The starting design is a 114-residue nanobody (VHH) modelled against an ASCH domain-containing protein from an unclassified Sphingopyxis. It rests on the target's strands and neighbouring loops, using all three CDRs and part of its framework.

Target sequence: MLSFHGLIWVTRGEEKPLAGKWRAKGKKYRTGAYTLAILRGEHPDEPEMAVFDHLTIERIADGAEITLALTAEQIAAAQGPARPEIEHLVYRLRHHGAEVYSGLFSVHPRSSQVEAPRKLGDG

Starting binder: QVQLQESGGGLVQAGGSLRLSCAASGSTGSFLAMGWYRQAPGKQREFVAISFGGQLFYAGSVKGRFTISRDNAKNTVYLQMNSLEPEDTAVYYCNVFYRGRSYWGQGTQVTVSA

Backbone model:
């Protein structure tokens, strides 16, 4: 069962958006490997479209802050060959293979008429 | 194949309210996301609101005035639009995501007179 944690808003054609930032609380999260998988749906059996393992990790007193920055090529790979202008995918952030967070990975055109939410409401 | 039926558009005076509905059919499972976009005459389509899981997201221009909600049992998404302004005049499109594919409704016209 997938739990949702937030929205990554990605604009096509930008070289290095900071796509997301997470905080994992607990001493166990200060070390280990993090990955972020992109899937087409929330069902556990959905194939993974892309997996990223070059997340930036900053250790803090009781855990870690994790950030992800993607290139245009990495975003395109996550969408696959069809690459519609507006696409919503699922992300799963994992620590040692165990899910820590999941949410929506939304891809939008560079157009000024489709812009990221300016201030998101509480989920 | 997913099919969408929008309703609830119309003509209203500034300051008024409308509630849009979009019923989705033709899927065997739940929708990842359901939301609304709009397109004003001579402009490109823009984001309004999206419901995803239990989370709600809004464009800055409508936050506080519009409320998105959904009824998962009916696969229906709603947009309650309050304090309408002439700048909200547009065709409003339902957008749903099912298994990585985007589906769009035919649109419903909202016209807000001064």
């Amino acid at each position: 069962m997938l739990s949702f944690h937030g929205l990554i808003w990605v604009t096509r054609g930008e070289e290095k958006p900071l796509a997301g930032k997470w905080r994992a609380k607990g001493k166990k999260y200060r070390t280990g490997a993090y990955t972020l998988a992109i899937l087409r749906g929330e069902h556990p059996d959905e194939p993974e479209m892309a997996v990223f393992d070059h997340l930036t990790i900053e250790r803090i007193a009781d855990g870690a802050e994790i950030t992800l920055a993607l290139t245009a090529e990495q975003i395109a790979a996550a969408q696959g060959p069809a690459r519609p202008e507006i696409e919503h995918l699922v992300y799963r952030l994992r620590h040692h293979g165990a899910e820590v967070y999941s949410g929506l990975f939304s891809v939008h055109p560079r157009s000024s008429q489709v812009e990221a939410p300016r201030k998101l409401g509480d989920g | 194949q997913v099919q969408l039926q929008e309703s609830g558009g119309g003509l209203v005076q500034a300051g008024g309210s409308l509630r849009l509905s979009c019923a989705a059919s033709g899927s065997t499972g739940s929708f990842l996301a359901m939301g609304w976009y709009r397109q004003a005459p001579g402009k490109q389509r823009e984001f309004v609101a999206i419901s995803f899981g239990g989370q709600l997201f809004y464009a800055g221009s409508v936050k506080g005035r519009f409320t998105i909600s959904r009824d998962n049992a009916k696969n229906t998404v709603y947009l309650q639009m309050n304090s309408l302004e002439p700048e909200d005049t547009a065709v409003y499109y339902c957008n749903v995501f099912y298994r990585g594919r985007s589906y769009w409704g035919q649109g419903t016209q909202v016209t807000v007179s001064a």

Numbering runs sequentially along each chain rather than following an antibody scheme. The binder's F52 lies against target F4, G6, G103 and L104, and its F97 against H88. From the framework, F47 covers target W9 and P117, while Y37 and W104 meet I86. All structures here are predicted, and every verdict on binding is computed from them rather than measured. Each variant is built on the best design so far, the baseline, and compared with it.

## Variant 1

S30 in CDR1 grazes target E42. Is predicted binding preserved, improved or reduced following S30→H?

Result: Preserved, and the baseline stays. H30 finds no lasting partner, and binder contacts with target F4 and R40 disappear at little apparent cost.

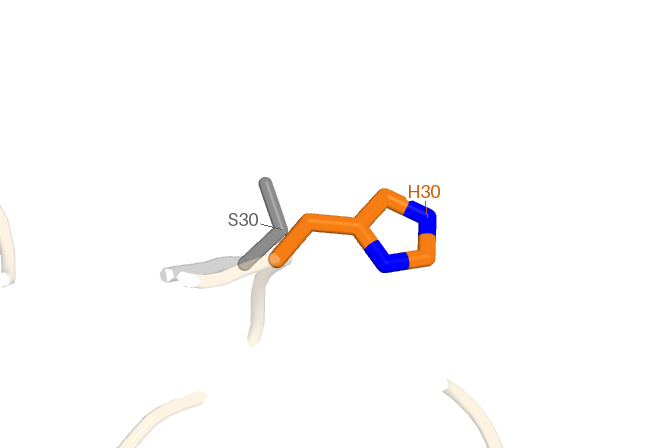
S30→H with the old binder overlaid on the new pose, the old side chain gray and the new orange; target residues, blue in other close-ups, are too distant to draw. Throughout, dashed lines are the polar contacts of just the one model drawn; the discussion ignores those that don't recur across predictions.

## Variant 2

I50 in CDR2 lightly touches target H88 and L104, and R99 in CDR3 brushes target R40. Is I50→Q with R99→K predicted to help, hurt or be neutral?

Result: It hurts. No reliable pose emerges, so contacts cannot show which mutation is responsible.

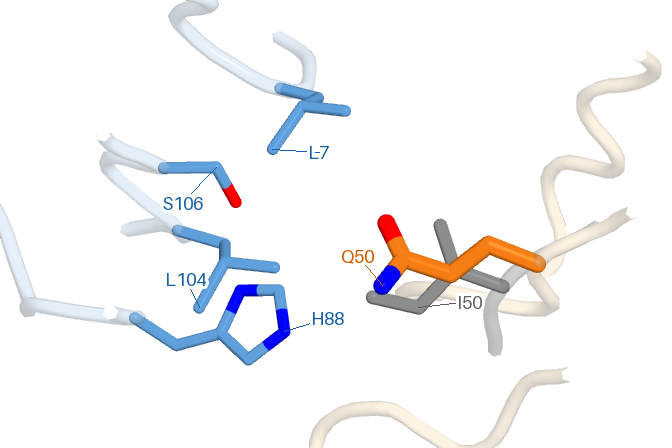
I50→Q beside target L7, H88, L104 and S106.

## Variant 3

L32 in CDR1 rests against target F4, while binder I50 skims target H88 and L104. Is modelled binding worse or better with L32→N and I50→K?

Result: Far worse, and the binder cannot be placed with confidence. Both mutations replace hydrophobic side chains with polar ones, which may be costly to bury here.

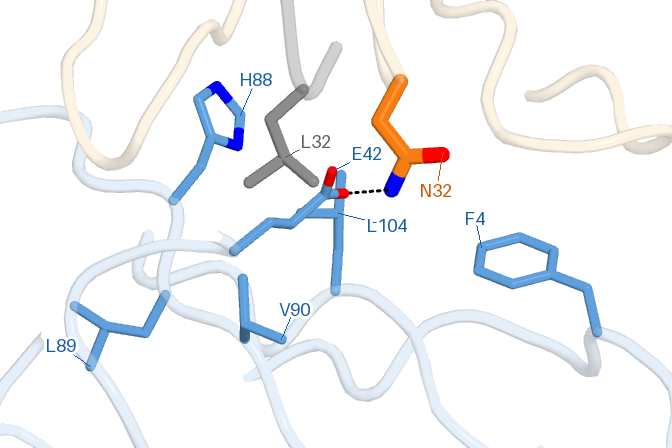
L32→N among target F4, E42, V90 and L104.

## Variant 4

Binder L32, which contacts target F4, becomes larger and aromatic. Is L32→F expected to enhance or reduce affinity?

Result: It is expected to enhance it greatly, and this becomes the baseline. F32 lies against target E42, G103 and L104. Binder F52 trades target F4 for L7, R99 gains a backbone hydrogen bond to target E42, and G100 loses its bond to target R40. The broad nonpolar ring probably fills space that leucine leaves open.

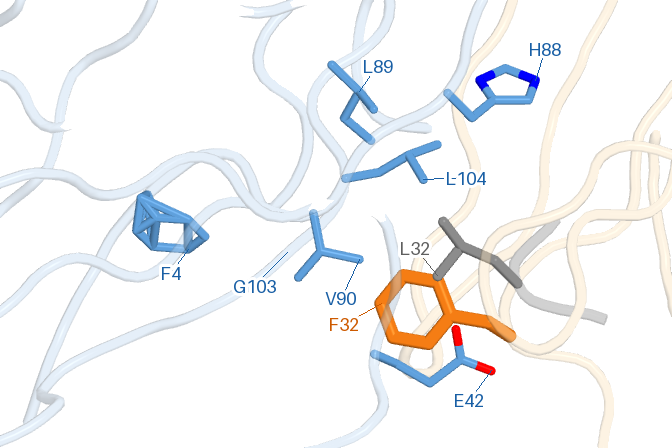
L32→F with target F4, E42, G103 and L104.

## Variant 5

In CDR2, F52 covers target G6, L7, G103 and L104, and L56 shares a backbone hydrogen bond with target L120. What effect do F52→H and L56→N have on predicted affinity?

Result: None discernible, so neither is kept. H52 still meets target G103 and L104 and hydrogen-bonds to the backbones of G6 and L104, while N56 only grazes target P117. The new bonds may offset the lost contacts.

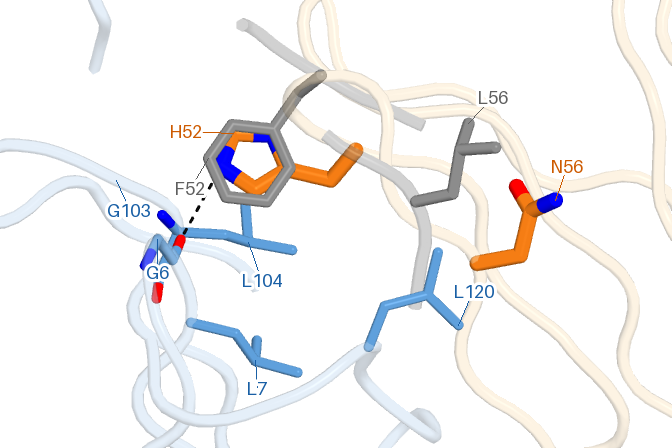
F52→H and L56→N near target G6, L7, G103, L104 and L120.

## Variant 6

Binder S102 in CDR3 just reaches target H88. Is modelled binding gained or reduced with S102→M?

Result: Neither, and the baseline stands. M102 stretches across target I86, E87 and H88, and binder I50 settles against H88. More contact does not necessarily improve a design.

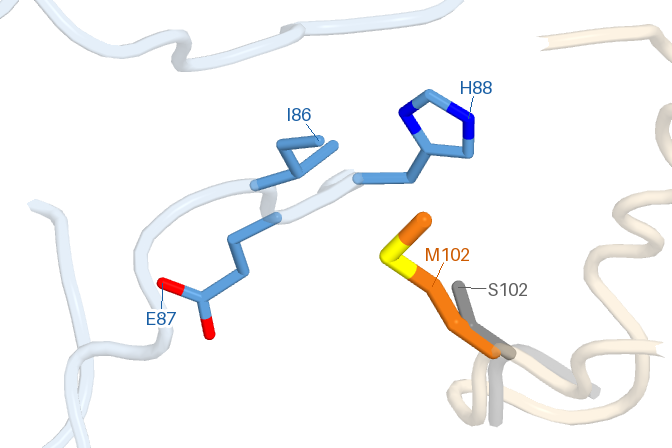
Binder S102→M beside target I86, E87 and H88.

## Variant 7

Q55 in CDR2 leans on and hydrogen-bonds to target K119, and binder R99 has its backbone bond to target E42. Is predicted binding preserved, improved or reduced following Q55→M and R99→L?

Result: Sharply reduced. M55 lies against target H5 and G6 instead, and L99 makes no stable contact. Losing hydrogen bonds at both positions is a plausible cause.

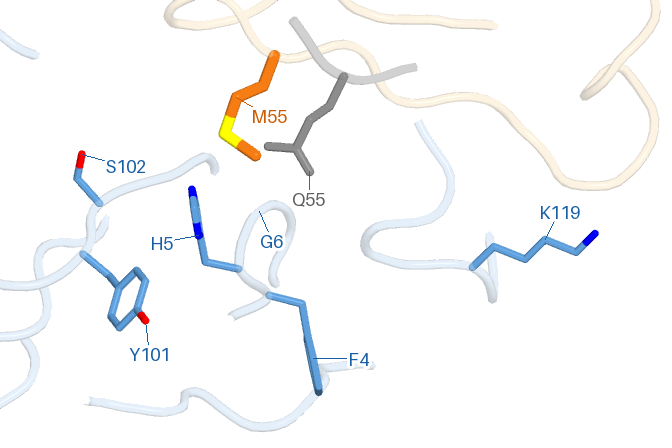
Q55→M with target H5, G6, Y101 and K119.

## Variant 8

F57 in CDR2 sits against target G6, L7 and K119, and binder S102 brushes target H88. Is F57→Y with S102→A predicted to help, hurt or be neutral?

Result: It hurts. Y57 retains only L7 and A102 loses touch, although binder F32 picks up target F4. The added hydroxyl may fit poorly, but its effect is not isolated.

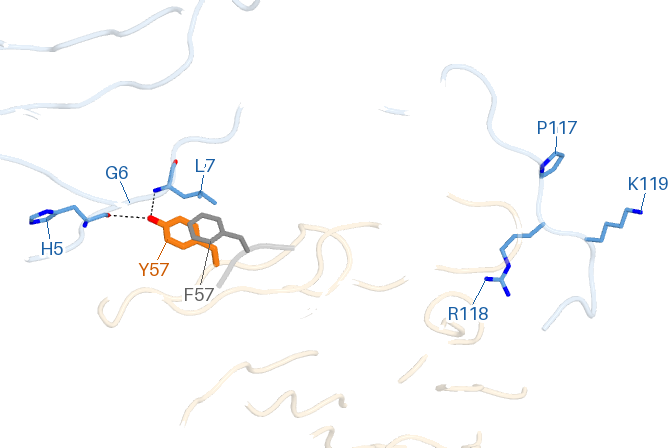
F57→Y near target G6, L7 and K119.

## Variant 9

Binder F32 covers target E42, G103 and L104, and N95 in CDR3 hydrogen-bonds to target H88. Is modelled binding worse or better with F32→S and N95→D?

Result: Worse. D95 keeps the bond, but S32 merely skims target G41 and E42, and binder R99 loses its E42 bond. The missing ring is the likelier cause, though the new charge may contribute.

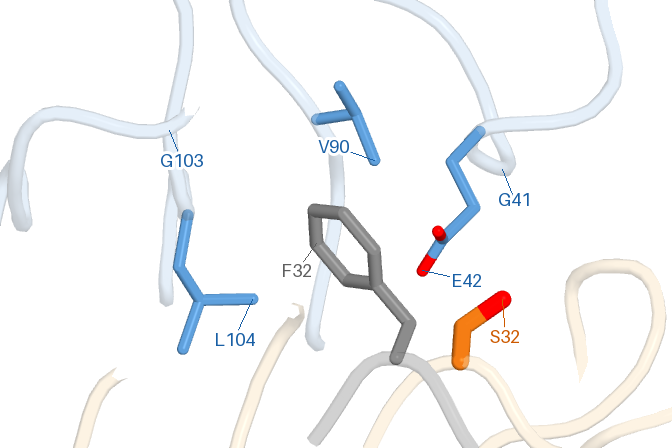
F32→S with target G41, E42, G103 and L104.

## Variant 10

Binder F57 contacts target G6, L7 and K119, and its neighbour Y58 rests on target L120. Are F57→D and Y58→F together expected to enhance or reduce affinity?

Result: They are expected to reduce it greatly, and no dependable pose emerges. Placing a carboxylate beside nonpolar L7 seems more disruptive than removing a hydroxyl, but the pair cannot be separated.

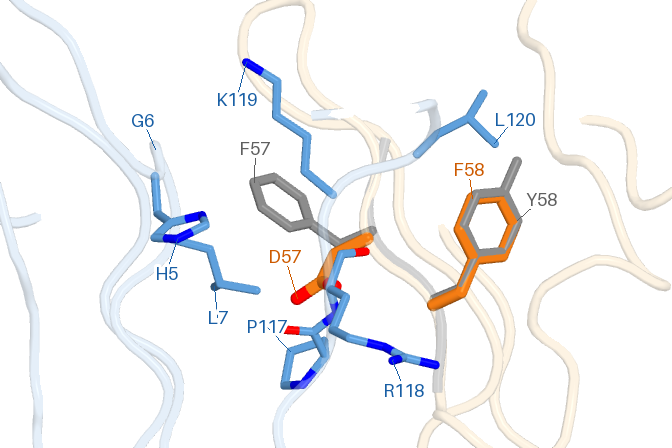
F57→D and Y58→F overlaid on the baseline pose, near target G6, L7, K119 and L120.

## Variant 11

F97 in CDR3 nestles against target G41, H88 and L104. What effect does F97→Y have on predicted affinity?

Result: It decreases steeply. The pose shifts and Y97 keeps only H88. Binder I50 gains contact with H88, but R45 leaves target I86 and R99 loses its bond to target E42. This site apparently cannot accommodate even one added hydroxyl.

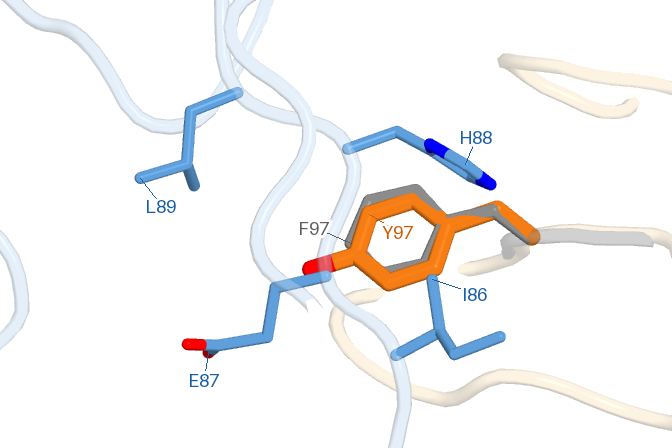
F97→Y with the old binder overlaid on the new pose, beside target I86, E87, H88 and L89.

## Variant 12

Binder L56 bonds backbone to backbone with target L120, and binder S102 grazes target H88. Is modelled binding gained or reduced with L56→S and S102→G?

Result: Reduced. Neither new residue holds a contact. Binder R45 leaves target I86, while Q44 and I50 gain packing against target S111 and L104, respectively. Variant 5 loses the L120 bond without harm, so that loss alone is an incomplete explanation.

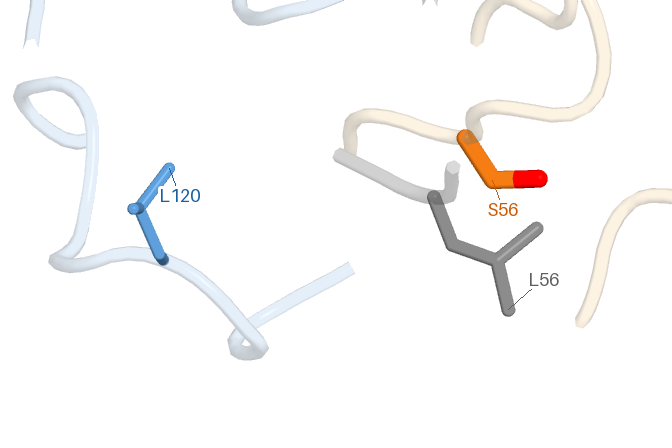
L56→S beside target L120.

## Variant 13

Binder S102 sits at the edge of target H88. Is predicted binding preserved, improved or reduced following S102→R?

Result: Greatly reduced, with no trustworthy pose. Since the long methionine is tolerated, arginine's charge or bulky tip is the probable obstacle.

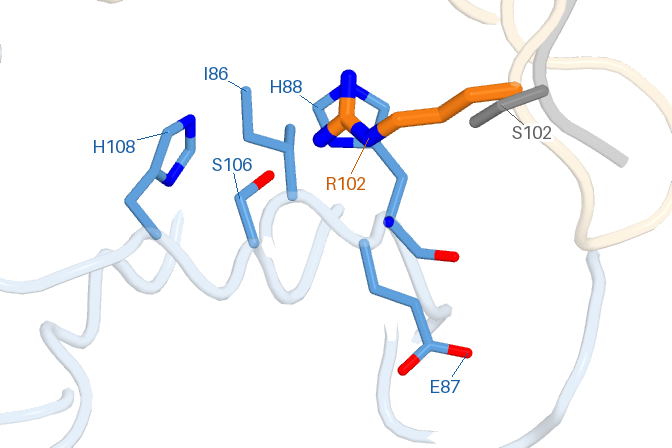
Binder S102→R overlaid on the baseline pose, near target I86, E87, H88 and H108.

## Variant 14

Binder F32 lies across target E42, G103 and L104. Is F32→H predicted to help, hurt or be neutral?

Result: It hurts badly. H32 makes only glancing contact with target G41 and E42. A ring alone seems insufficient, and the patch probably favors phenylalanine's size and nonpolar surface together.

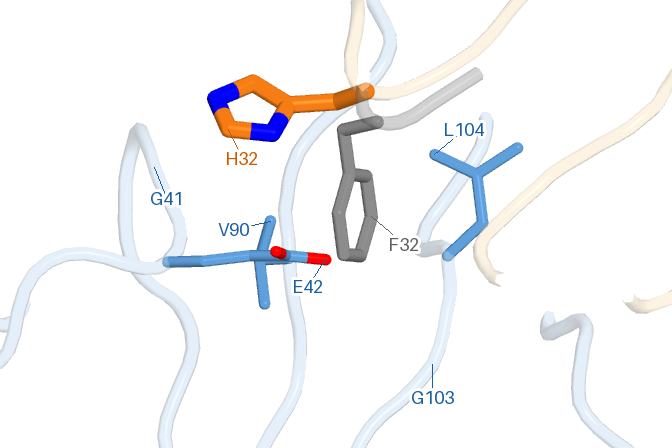
F32→H among target G41, E42, V90, G103 and L104.

## Variant 15

G53 in CDR2 has no stable target contact, and binder S102 brushes target H88. Is modelled binding worse or better with G53→R and S102→M?

Result: Better, and both join the baseline. R53 hydrogen-bonds to the backbone and side chain of the target's own S102. Binder M102 covers target I86, E87 and H88, and I50 again meets H88. Because S102→M alone is neutral, R53 probably supplies the gain, perhaps in concert with M102.

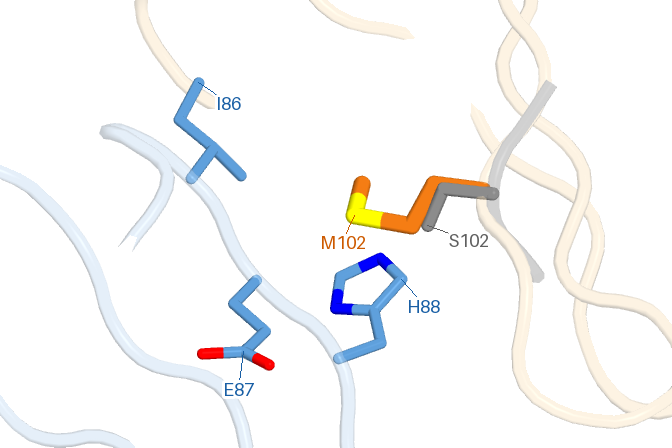
Binder S102→M against target I86, E87 and H88.

## Variant 16

Binder F52 covers target G6, L7, G103 and L104, and Q55 now hydrogen-bonds to target Y101 and the G6 backbone. Are F52→N and Q55→N expected to enhance or reduce affinity?

Result: They are expected to reduce it severely, and the pose becomes uncertain. Position 52 may need a ring, which histidine preserves, and N55 may be too short to reach glutamine's partners.

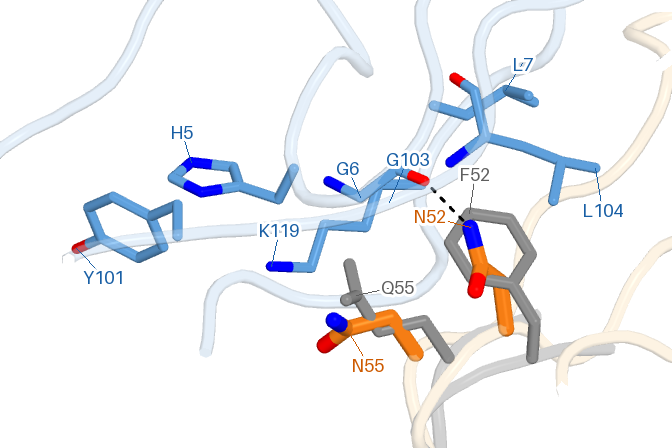
F52→N and Q55→N near target G6, L7, Y101, G103 and L104.

## Variant 17

Binder R99 makes a backbone bond to target E42, while G100 skims target R40, G41 and E42. What effect do R99→L and G100→R have on predicted affinity?

Result: It decreases. R100 lies against target R40 and forms a salt bridge with E46, but L99 only grazes that loop, and binder F97 leaves target G41. The salt bridge apparently fails to repay the losses, including the E42 bond.

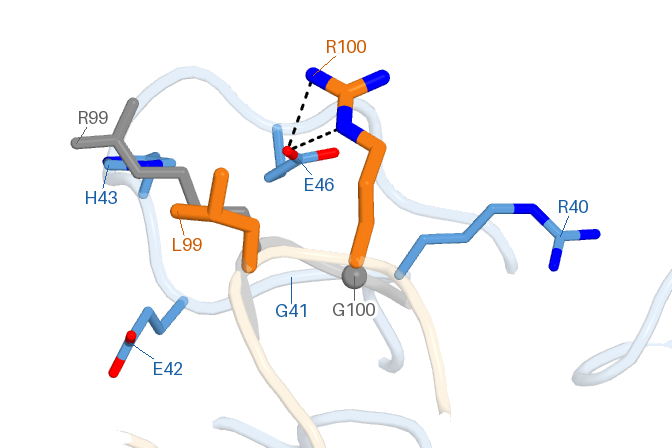
R99→L and G100→R with target R40, G41, E42 and E46.

## Variant 18

Binder Y58 now only brushes target R118 and L120, and Y98 in CDR3 grazes target E42. Is modelled binding gained or reduced with Y58→I and Y98→G?

Result: Gained, and both are kept. I58 rests on target L120 and bonds backbone to backbone with R118, while G98 still grazes E42. Binder F97 trades target G41 for L89, and framework K63 approaches the like-charged target R118. Isoleucine may favor an extended backbone suited to pairing, or glycine may let CDR3 settle, so neither earns sole credit.

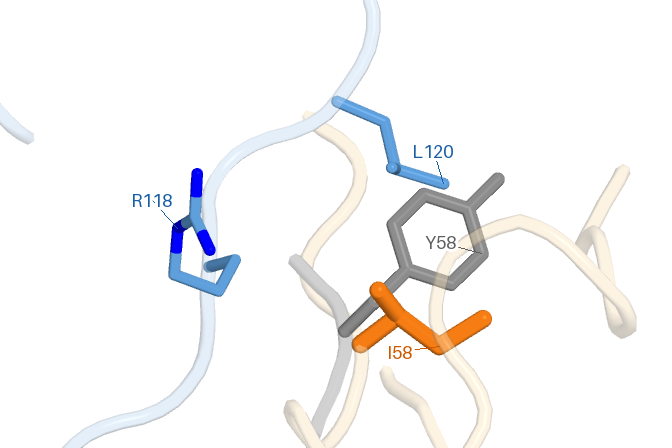
Y58→I beside target R118 and L120.

## What the target favors

The best design carries L32→F, G53→R, Y58→I, Y98→G and S102→M. Its modelled interface is confident, and its predicted binding is far better than that of the start.

Final binder: QVQLQESGGGLVQAGGSLRLSCAASGSTGSFFAMGWYRQAPGKQREFVAISFRGQLFIAGSVKGRFTISRDNAKNTVYLQMNSLEPEDTAVYYCNVFGRGRMYWGQGTQVTVSA

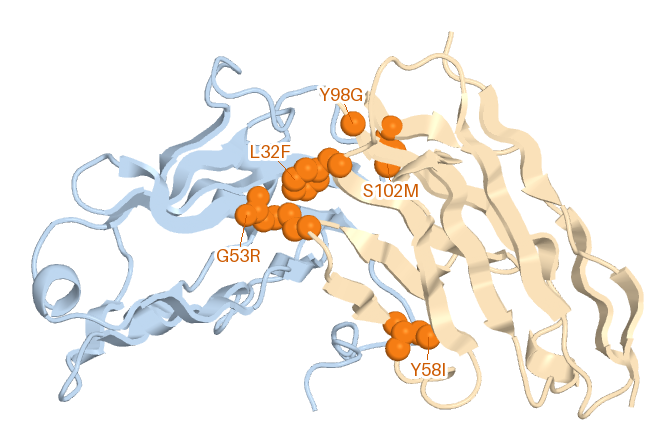
The final complex, with the target pale blue, the binder pale orange and the mutated side chains as orange spheres.

The predictions favor a nonpolar aromatic core, with binder F32 and F97 over the patch formed by target H88, V90, G103 and L104. These two have the clearest single-mutation support. Binder F52 and F57 extend that surface toward target L7, with histidine tolerated at 52 in one pairing. Framework Y37, F47 and W104 add packing but are untested.

Around this core, the predictions favor hydrogen bonds: long polar side chains at binder 53 and 55 reaching target S102, Y101 and G6, and backbone bonds from binder 56, 58 and 99 to target L120, R118 and E42, respectively.

They disfavor small or polar residues at binder 32, tyrosine at 97 and arginine at 102. Paired mutations also caution against polar residues at 50, replacing F57, and leucine at 99. Extra packing or a new salt bridge is no guarantee of a predicted gain, especially when existing contacts are lost.